The starting design is an 82-residue minibinder that lays its second and third helices against a mostly helical surface of the target, a carboxymuconolactone decarboxylase-like domain-containing protein from Actinomycetota. All structures and effects on binding are computed estimates, untested by experiment.

Target sequence: MFVFMSHAKVRADFLRSLEELDATVGRDLPEKLREMVRLRCSHINGCSYSVRLHSDGLAAGGVRVDLISALARPVKLMRADLVTEAEAAALRLAEILTDYPRGIELEARDQAAKYFTPRQLGSIVEVVAVVNAWNRVTRGSE

Starting design: MLTEKEQEKIYKEHMGSKKELQRVVKKLVKVKDKKEQKRLYKEAVKLFLKLVEAVVKGGSKYADYFFDKLFGLAEIIEKYHN

Predicted structure:
Amino acid sequence: MFVFMSHAKVRADFLRSLEELDATVGRDLPEKLREMVRLRCSHINGCSYSVRLHSDGLAAGGVRVDLISALARPVKLMRADLVTEAEAAALRLAEILTDYPRGIELEARDQAAKYFTPRQLGSIVEVVAVVNAWNRVTRGSE
Amino acid sequence: MLTEKEQEKIYKEHMGSKKELQRVVKKLVKVKDKKEQKRLYKEAVKLFLKLVEAVVKGGSKYADYFFDKLFGLAEIIEKYHN
């Protein structure tokens, strides 16, 4: 049995600022792709609330539940027919930025550059940064 | 960090919907009425995503194991996507 020992109280103004950032990132990306990136990152970070939130968002948008469930695993393990090459490249970049901080992101960025403009690549980075912040805020406040 | 035993306990305590999901999917694959099929599909998706959330809460080690099992159910449910 776990005793609730502490409860972090994140400032309301911090949360509001994060909400504002979240509203602006990724507007030049397909909505489906933004949510897929958010869901993939949320699985990597083990944030069950965020996994549910972004899974529900994808399902409400009509996305197949086999794709939603496949995002629990690295894109390299997915059936090839679940995502486009562009989507796979974006997800791979998101994975590297979330889980592999050793500087291999240039290779992932180069691959994504085959499918995305420099502004869109920046948008992927921004979406990743913001969802990772939300994952930490959510888990840290629970 | 939760132990394997604690992860399993949380999974079981929060997985009441696992049996419900299996029951709903069993009905979904047999039903012929399109309106009832659509209703059961939506219910199955809702229960499935709730189960995924609970599995993730139980920890990454158990999540990997249970996602293999869940992927098969997702494929079945998706056959009834409208």

On binder helix 2, Phe48 rests against target Val65 and Ser69, Leu49 against target Ser55, and Val56 against target Gly46, Ser48 and Val51, while Glu53 forms a salt bridge with target Arg52. On helix 3, Phe67, Phe71, Ala74 and Ile77 cover the target stretch from Val65 to Ala72. Binder Asp68, Glu75 and Glu78 pair with target Arg73, Arg79 and Arg64, respectively, and binder His81 hydrogen-bonds to the backbone of target Gly62.

Each mutant is made from, and compared with, the best design so far, called the template.

## Mutant 1: K57N

K57N, in helix 2, has a negative predicted effect and is not kept. Lys57 only grazes target Ser48, whereas asparagine sits against it and forms a hydrogen bond. Elsewhere, a backbone hydrogen bond between binder Asp64 and target Arg73 disappears, which may outweigh the new contact.

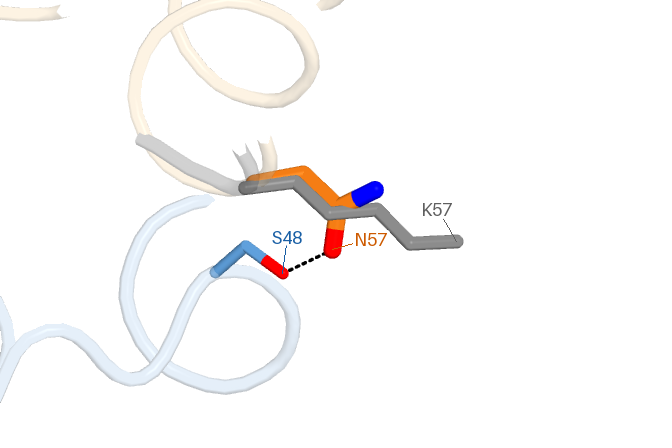
K57N beside target Ser48, with the old side chain in gray, the new one in orange and the target in blue. These views use one predicted model apiece and draw its polar contacts as dashes; only those that persist from model to model count as bonds in the text.

## Mutant 2: L2I

L2I leaves predicted binding essentially unchanged, and the template stands. The position lies in a loop at the binder's N-terminus, where neither leucine nor isoleucine makes lasting contact with the target.

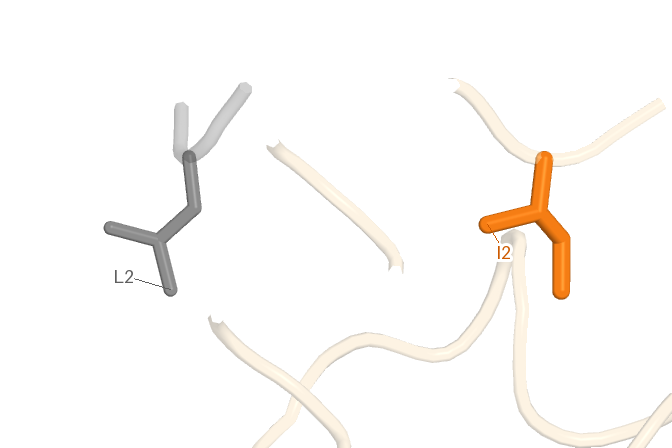
L2I, with the old binder laid onto the new pose and no target residue near enough to draw.

## Mutant 3: V56L/K57Q

The V56L/K57Q mutant is far less likely to bind, by the model, and is dropped. In the template, Val56 fits against target Gly46, Ser48 and Val51, with Lys57 at the edge of the interface. The mutant has no reliable placement, so its contacts cannot be read. The longer leucine may crowd this patch, but the effects of the mutations cannot be separated.

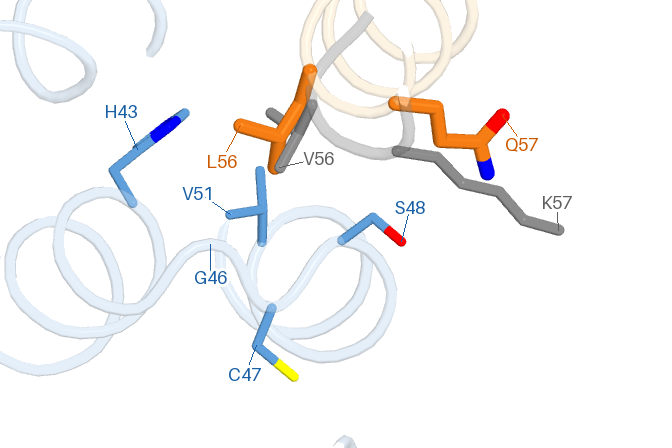
V56L/K57Q with target His43, Gly46, Cys47, Ser48 and Val51.

## Mutant 4: F67Y

The predicted effect of F67Y, in helix 3, is neutral, so phenylalanine stays. Tyrosine preserves the contact with target Ala72 and also reaches target Arg73, without evident benefit.

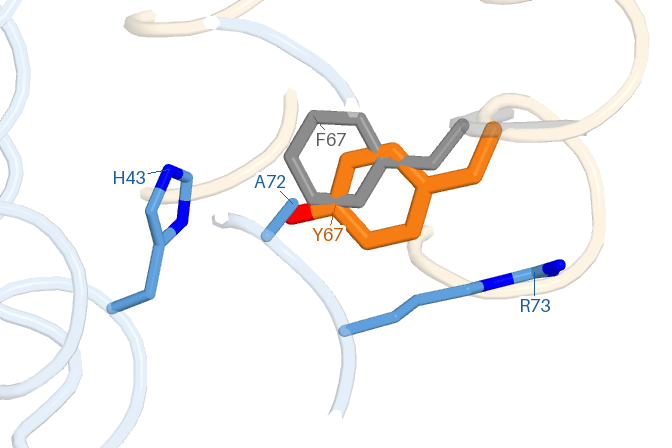
F67Y with target His43, Ala72 and Arg73.

## Mutant 5: E78A

E78A gives a predicted gain and enters the template. Glu78, late in helix 3, forms a salt bridge with target Arg64 and a hydrogen bond to the backbone of target Val65, but it also lies close to the negatively charged target Asp66. Alanine gives up these bonds while staying in contact with Arg64 and Asp66. Nearby, binder His81 settles against Arg64 and binder Ala74 loses touch with Asp66. Relief of charge repulsion, reduced bulk or both may more than repay the lost bonds.

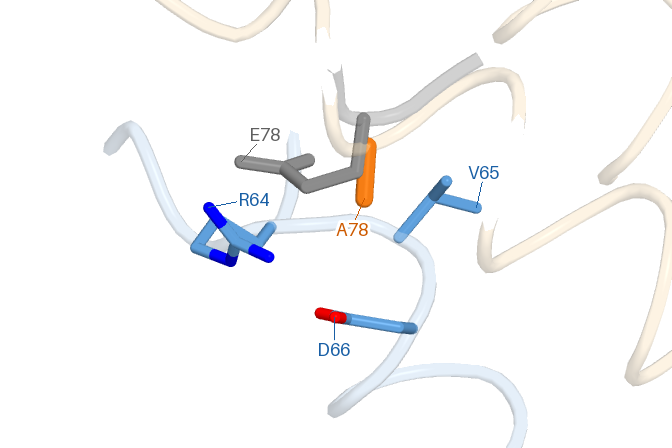
E78A with target Arg64, Val65 and Asp66.

## Mutant 6: F67I

F67I is predicted to bind about as tightly as the template and is not adopted. In the current template, Phe67 touches target His43, Ala72 and Arg73. Isoleucine retains only Ala72, which suggests that the ring's wider reach contributes little.

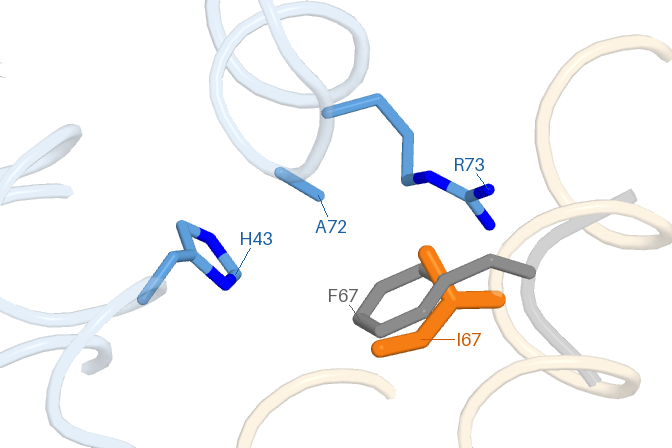
F67I with target His43, Ala72 and Arg73.

## Mutant 7: F67L

F67L brings neither a predicted gain nor a loss, and Phe67 remains. Of the ring's contacts, leucine keeps only target Arg73. Together with the tyrosine and isoleucine results, this points to a position that accepts varied, largely hydrophobic side chains.

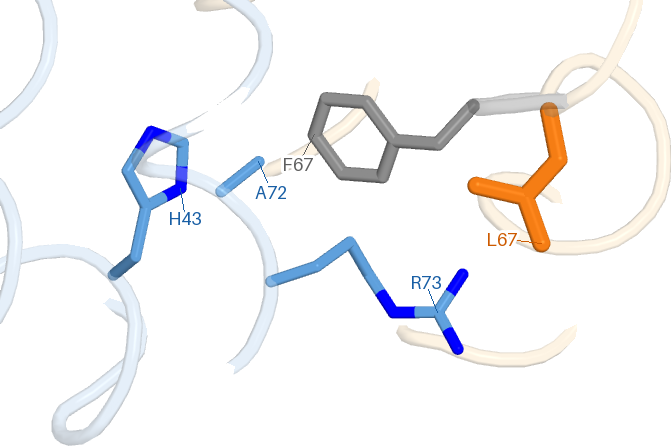
F67L with target His43, Ala72 and Arg73.

## Mutant 8: E53D

E53D, in helix 2, causes a large predicted loss and is rejected. Aspartate maintains the salt bridge with target Arg52 but, being a methylene shorter, no longer lies against target Ser48, which binder Lys57 now contacts. Charge alone therefore seems insufficient, and glutamate's length may be what lets it engage Arg52 and Ser48 together.

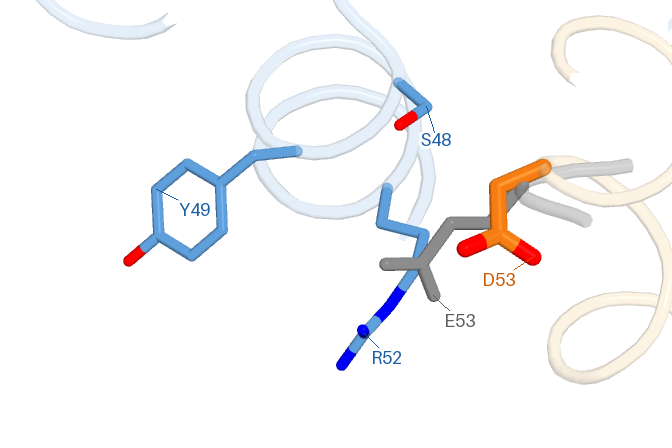
E53D with target Ser48, Tyr49 and Arg52.

## Mutant 9: L49D/A78W

L49D/A78W is predicted to bind much more weakly, leaving the template as it is. The binder adopts a different pose. Its residue 49 trades contact with target Ser55 for a salt bridge with target Arg73, and its residue 78 moves from target Arg64 and Asp66 to target Arg73, Pro74 and Leu77. The original arrangement may be unable to accommodate the new charge, the bulky indole or both.

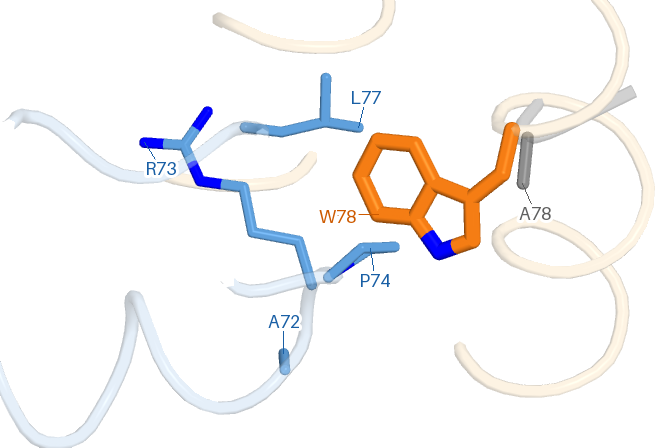
A78W with target Ala72, Arg73, Pro74 and Leu77, the old binder laid onto the new pose.

## Mutant 10: A78Y

A78Y has a strongly negative predicted effect and is discarded. Alanine sits against target Arg64 and Asp66, whereas the tyrosine mutant cannot be positioned with confidence. A plausible reading, consistent with the tryptophan-containing mutant, is that helix 3 passes too close to the target here to admit an aromatic ring.

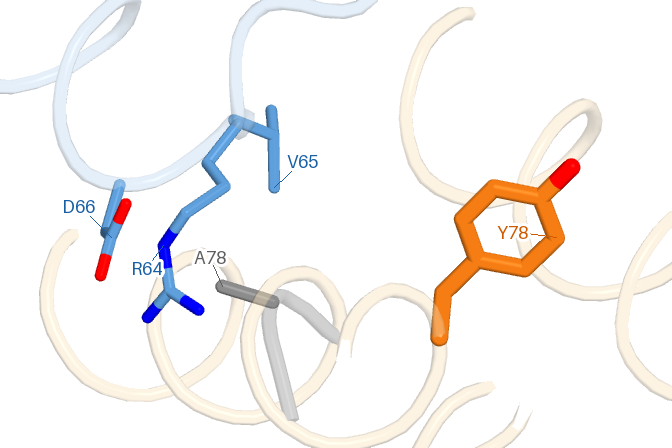
A78Y laid onto the earlier design's pose, with target Arg64, Val65 and Asp66.

## Mutant 11: E53R/D64T

By the model, E53R/D64T is much less likely to bind, and neither mutation is kept. In the template, binder Glu53 and Asp64 form salt bridges with target Arg52 and Arg73, respectively. The mutant lacks both acids and yields no dependable binding geometry. An arginine facing Arg52 would be expected to repel it, although its share of the loss is unresolved.

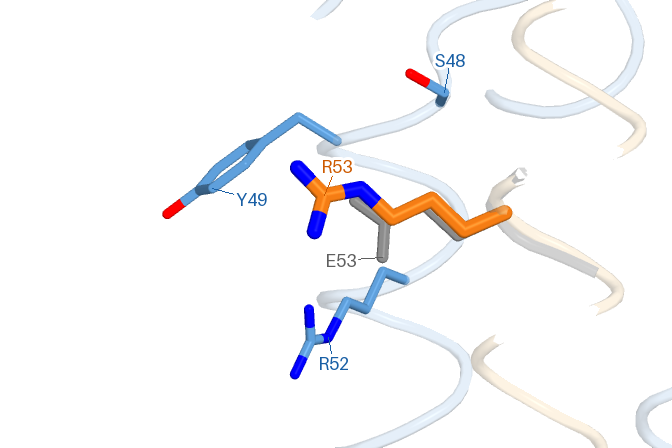
E53R with target Ser48, Tyr49 and Arg52.

## Mutant 12: K50D/V52Q

K50D/V52Q is predicted to bind more tightly and becomes the template. Both helix 2 positions previously make only marginal contact, Lys50 with target Arg52 and Val52 with target His43 and Val51. Asp50 now forms a salt bridge with Arg52, replacing a like charge with an opposite one. The longer Gln52 lies against His43 and Val51 and hydrogen-bonds to target Ser55.

Binder Leu49 also gains contact with target Arg52, and binder Phe71 shifts from target Arg73 to target Asp66 and Ala70. Both mutations look chemically favorable, but neither is tested alone, so the gain belongs to the pair.

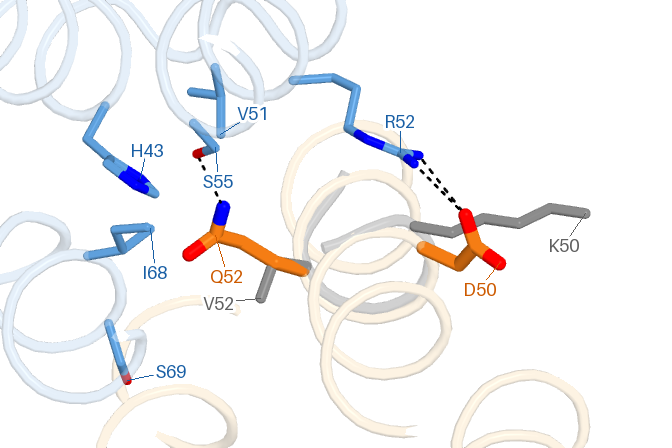
K50D/V52Q with target His43, Val51, Arg52, Ser55, Ile68 and Ser69.

## Mutant 13: A78G

The predicted effect of A78G is positive, and the mutation is carried forward. Where alanine rests on target Arg64 and Asp66, glycine merely brushes target Arg64 and Val65. Binder Lys57 gains contact with target Ser48, and binder Phe71 loses its contact with Asp66. Glycine usually destabilizes a helix, but removing the side chain here may let the binder seat better as a whole.

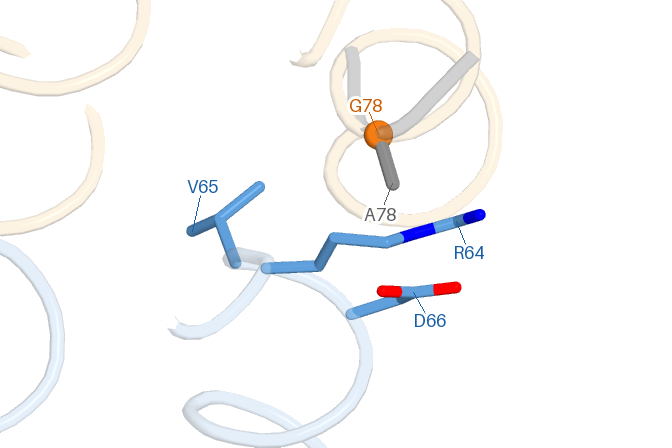
A78G with target Arg64, Val65 and Asp66.

## Mutant 14: F71M/A74L

F71M/A74L, in helix 3, produces a large predicted loss and is set aside. Phe71 lies over target Ser69 and Ala70, while methionine finds no stable contact. Ala74 touches target Val65 and Asp66, while leucine keeps only Asp66. The contact between binder Lys57 and target Ser48 also goes. Loss of the flat ring, added bulk at position 74 or both could be responsible.

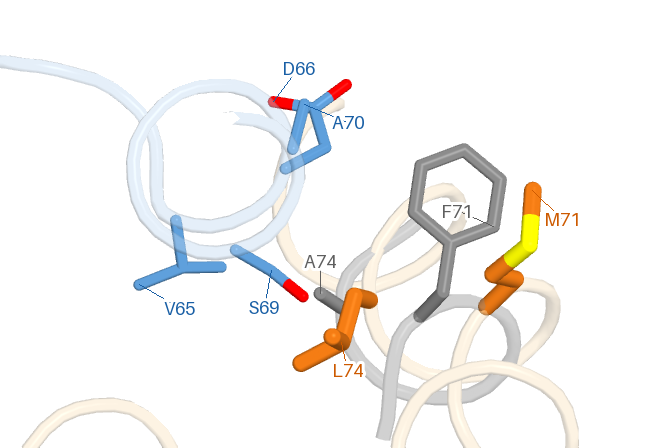
F71M/A74L with target Val65, Asp66, Ser69 and Ala70.

## Mutant 15: F48Y

With F48Y, the design is predicted to bind more weakly, so Phe48 is retained. Tyrosine preserves the contacts with target Val65 and Ser69 and adds a hydrogen bond to Ser69. These contacts do not explain the loss, although the hydroxyl may cost more to remove from water than its bond returns.

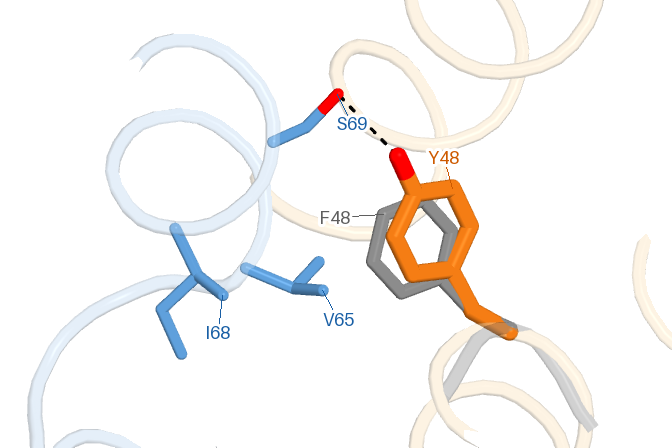
F48Y with target Val65, Ile68 and Ser69.

## Mutant 16: E53A

E53A makes the design far less likely to bind, by the model, and is rejected. Alanine still touches target Arg52 and makes a backbone hydrogen bond with target Ser48, but the salt bridge and the packing against Ser48 are gone. Binder Phe67 also loses target His43. Taken with E53D, this suggests that the position needs both the charge and the reach of glutamate.

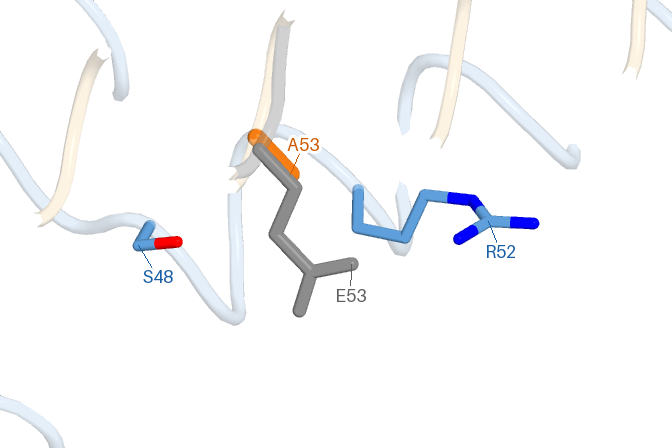
E53A with target Ser48 and Arg52.

## Mutant 17: D50N/F71L

For D50N/F71L the predicted effect is strongly negative, and the template is unchanged. Asn50 reduces the salt bridge with target Arg52 to a hydrogen bond, and Leu71 contacts target Ser69 and Ala70 as the larger phenylalanine does. Binder Lys57 and Phe67 lose target Ser48 and His43, respectively. The missing charge and the missing ring are both plausible causes.

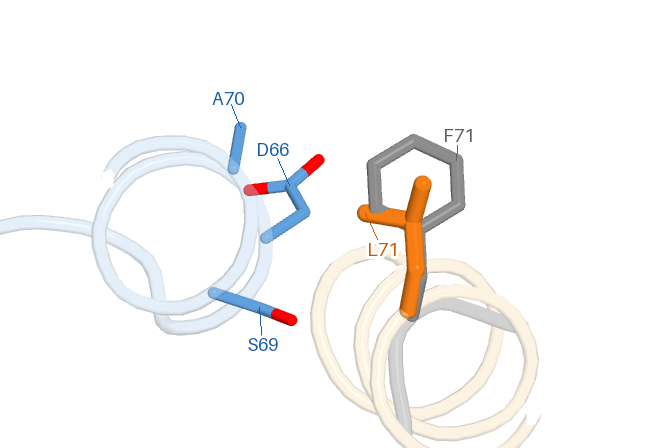
F71L with target Asp66, Ser69 and Ala70.

## Mutant 18: L49F/V56M

L49F/V56M is predicted to bind far more weakly and is not kept. Leu49 contacts target Arg52, whereas Phe49 also spreads over target Ser55, Asp56, Ala59, Val65 and Ile68. Met56 keeps valine's partners, target Gly46, Ser48 and Val51.

Elsewhere, binder Gln52 loses target His43, binder Lys57 loses target Ser48, binder Phe71 moves from target Ala70 to Arg73, and binder Gly78 gains a backbone hydrogen bond to target Arg64. One or both larger side chains may disturb the overall fit despite the broader local contact.

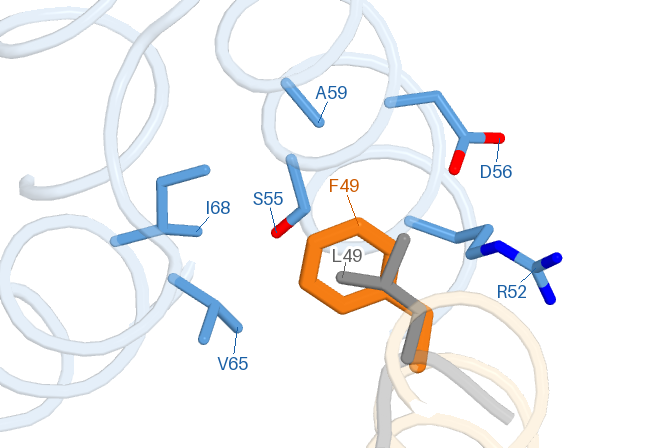
L49F with target Arg52, Ser55, Asp56, Ala59, Val65 and Ile68.

## Mutant 19: V56E

V56E leads to a large predicted loss, and valine stays. Glutamate still touches target Ser48 and Val51 but not Gly46, and binder Glu53 and Lys57 both lose contact with Ser48. This uncharged patch appears to suit a compact nonpolar residue, which also fits the double mutants carrying leucine or methionine here.

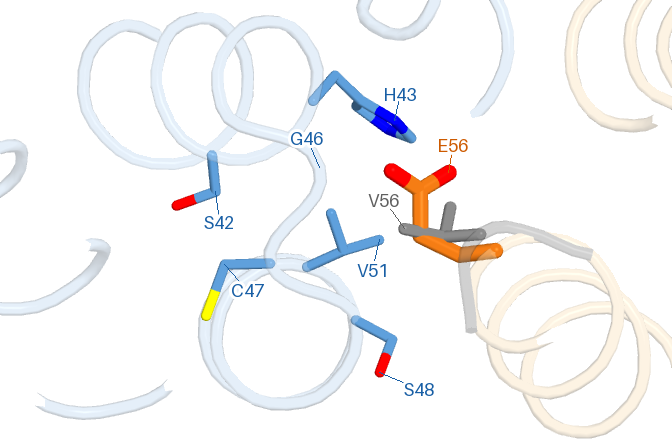
V56E with target Ser42, His43, Gly46, Cys47, Ser48 and Val51.

## The final design

The best design of the series is mutant 13, which differs from the start by K50D/V52Q/E78G. It is predicted to bind far more tightly than the starting design, and its interface is modeled with confidence.

Final sequence: MLTEKEQEKIYKEHMGSKKELQRVVKKLVKVKDKKEQKRLYKEAVKLFLDLQEAVVKGGSKYADYFFDKLFGLAEIIGKYHN

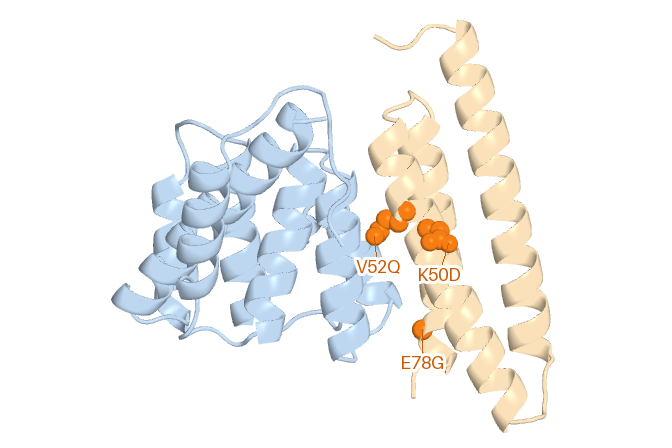
The final complex, with the target in pale blue, the binder in pale orange and the side chains that differ from the start as orange spheres.

## What the target wants from a binder

On binder helix 2, the predictions favor acidic residues around target Arg52. Glu53 has the clearest support, since neither aspartate nor alanine can replace it. Asp50 is favored jointly with Gln52, which reaches target His43, Val51 and Ser55. The nonpolar contacts are best served by a compact Val56 against target Gly46, Ser48 and Val51, and by Phe48 against target Val65 and Ser69. Leu49 is worth keeping, although it is changed only in double mutants.

On helix 3, the predictions favor minimal bulk at position 78, near target Arg64 to Asp66, with glycine ahead of alanine and alanine ahead of glutamate. Binder Phe71 and Ala74 are supported only by double mutants, while position 67 accepts phenylalanine, tyrosine, isoleucine or leucine. Binder Asp68, Glu75, Ile77 and His81 contact target Arg73, Arg79, Val65 and Gly62, respectively, in both the starting and final designs, but are never varied.

The predictions argue against an aromatic ring at binder position 78, a long or charged side chain at 56, a shorter or nonacidic one at 53, tyrosine at 48 and asparagine at 57. An added hydrogen bond or a wider contact patch does not by itself bring a predicted gain on this surface.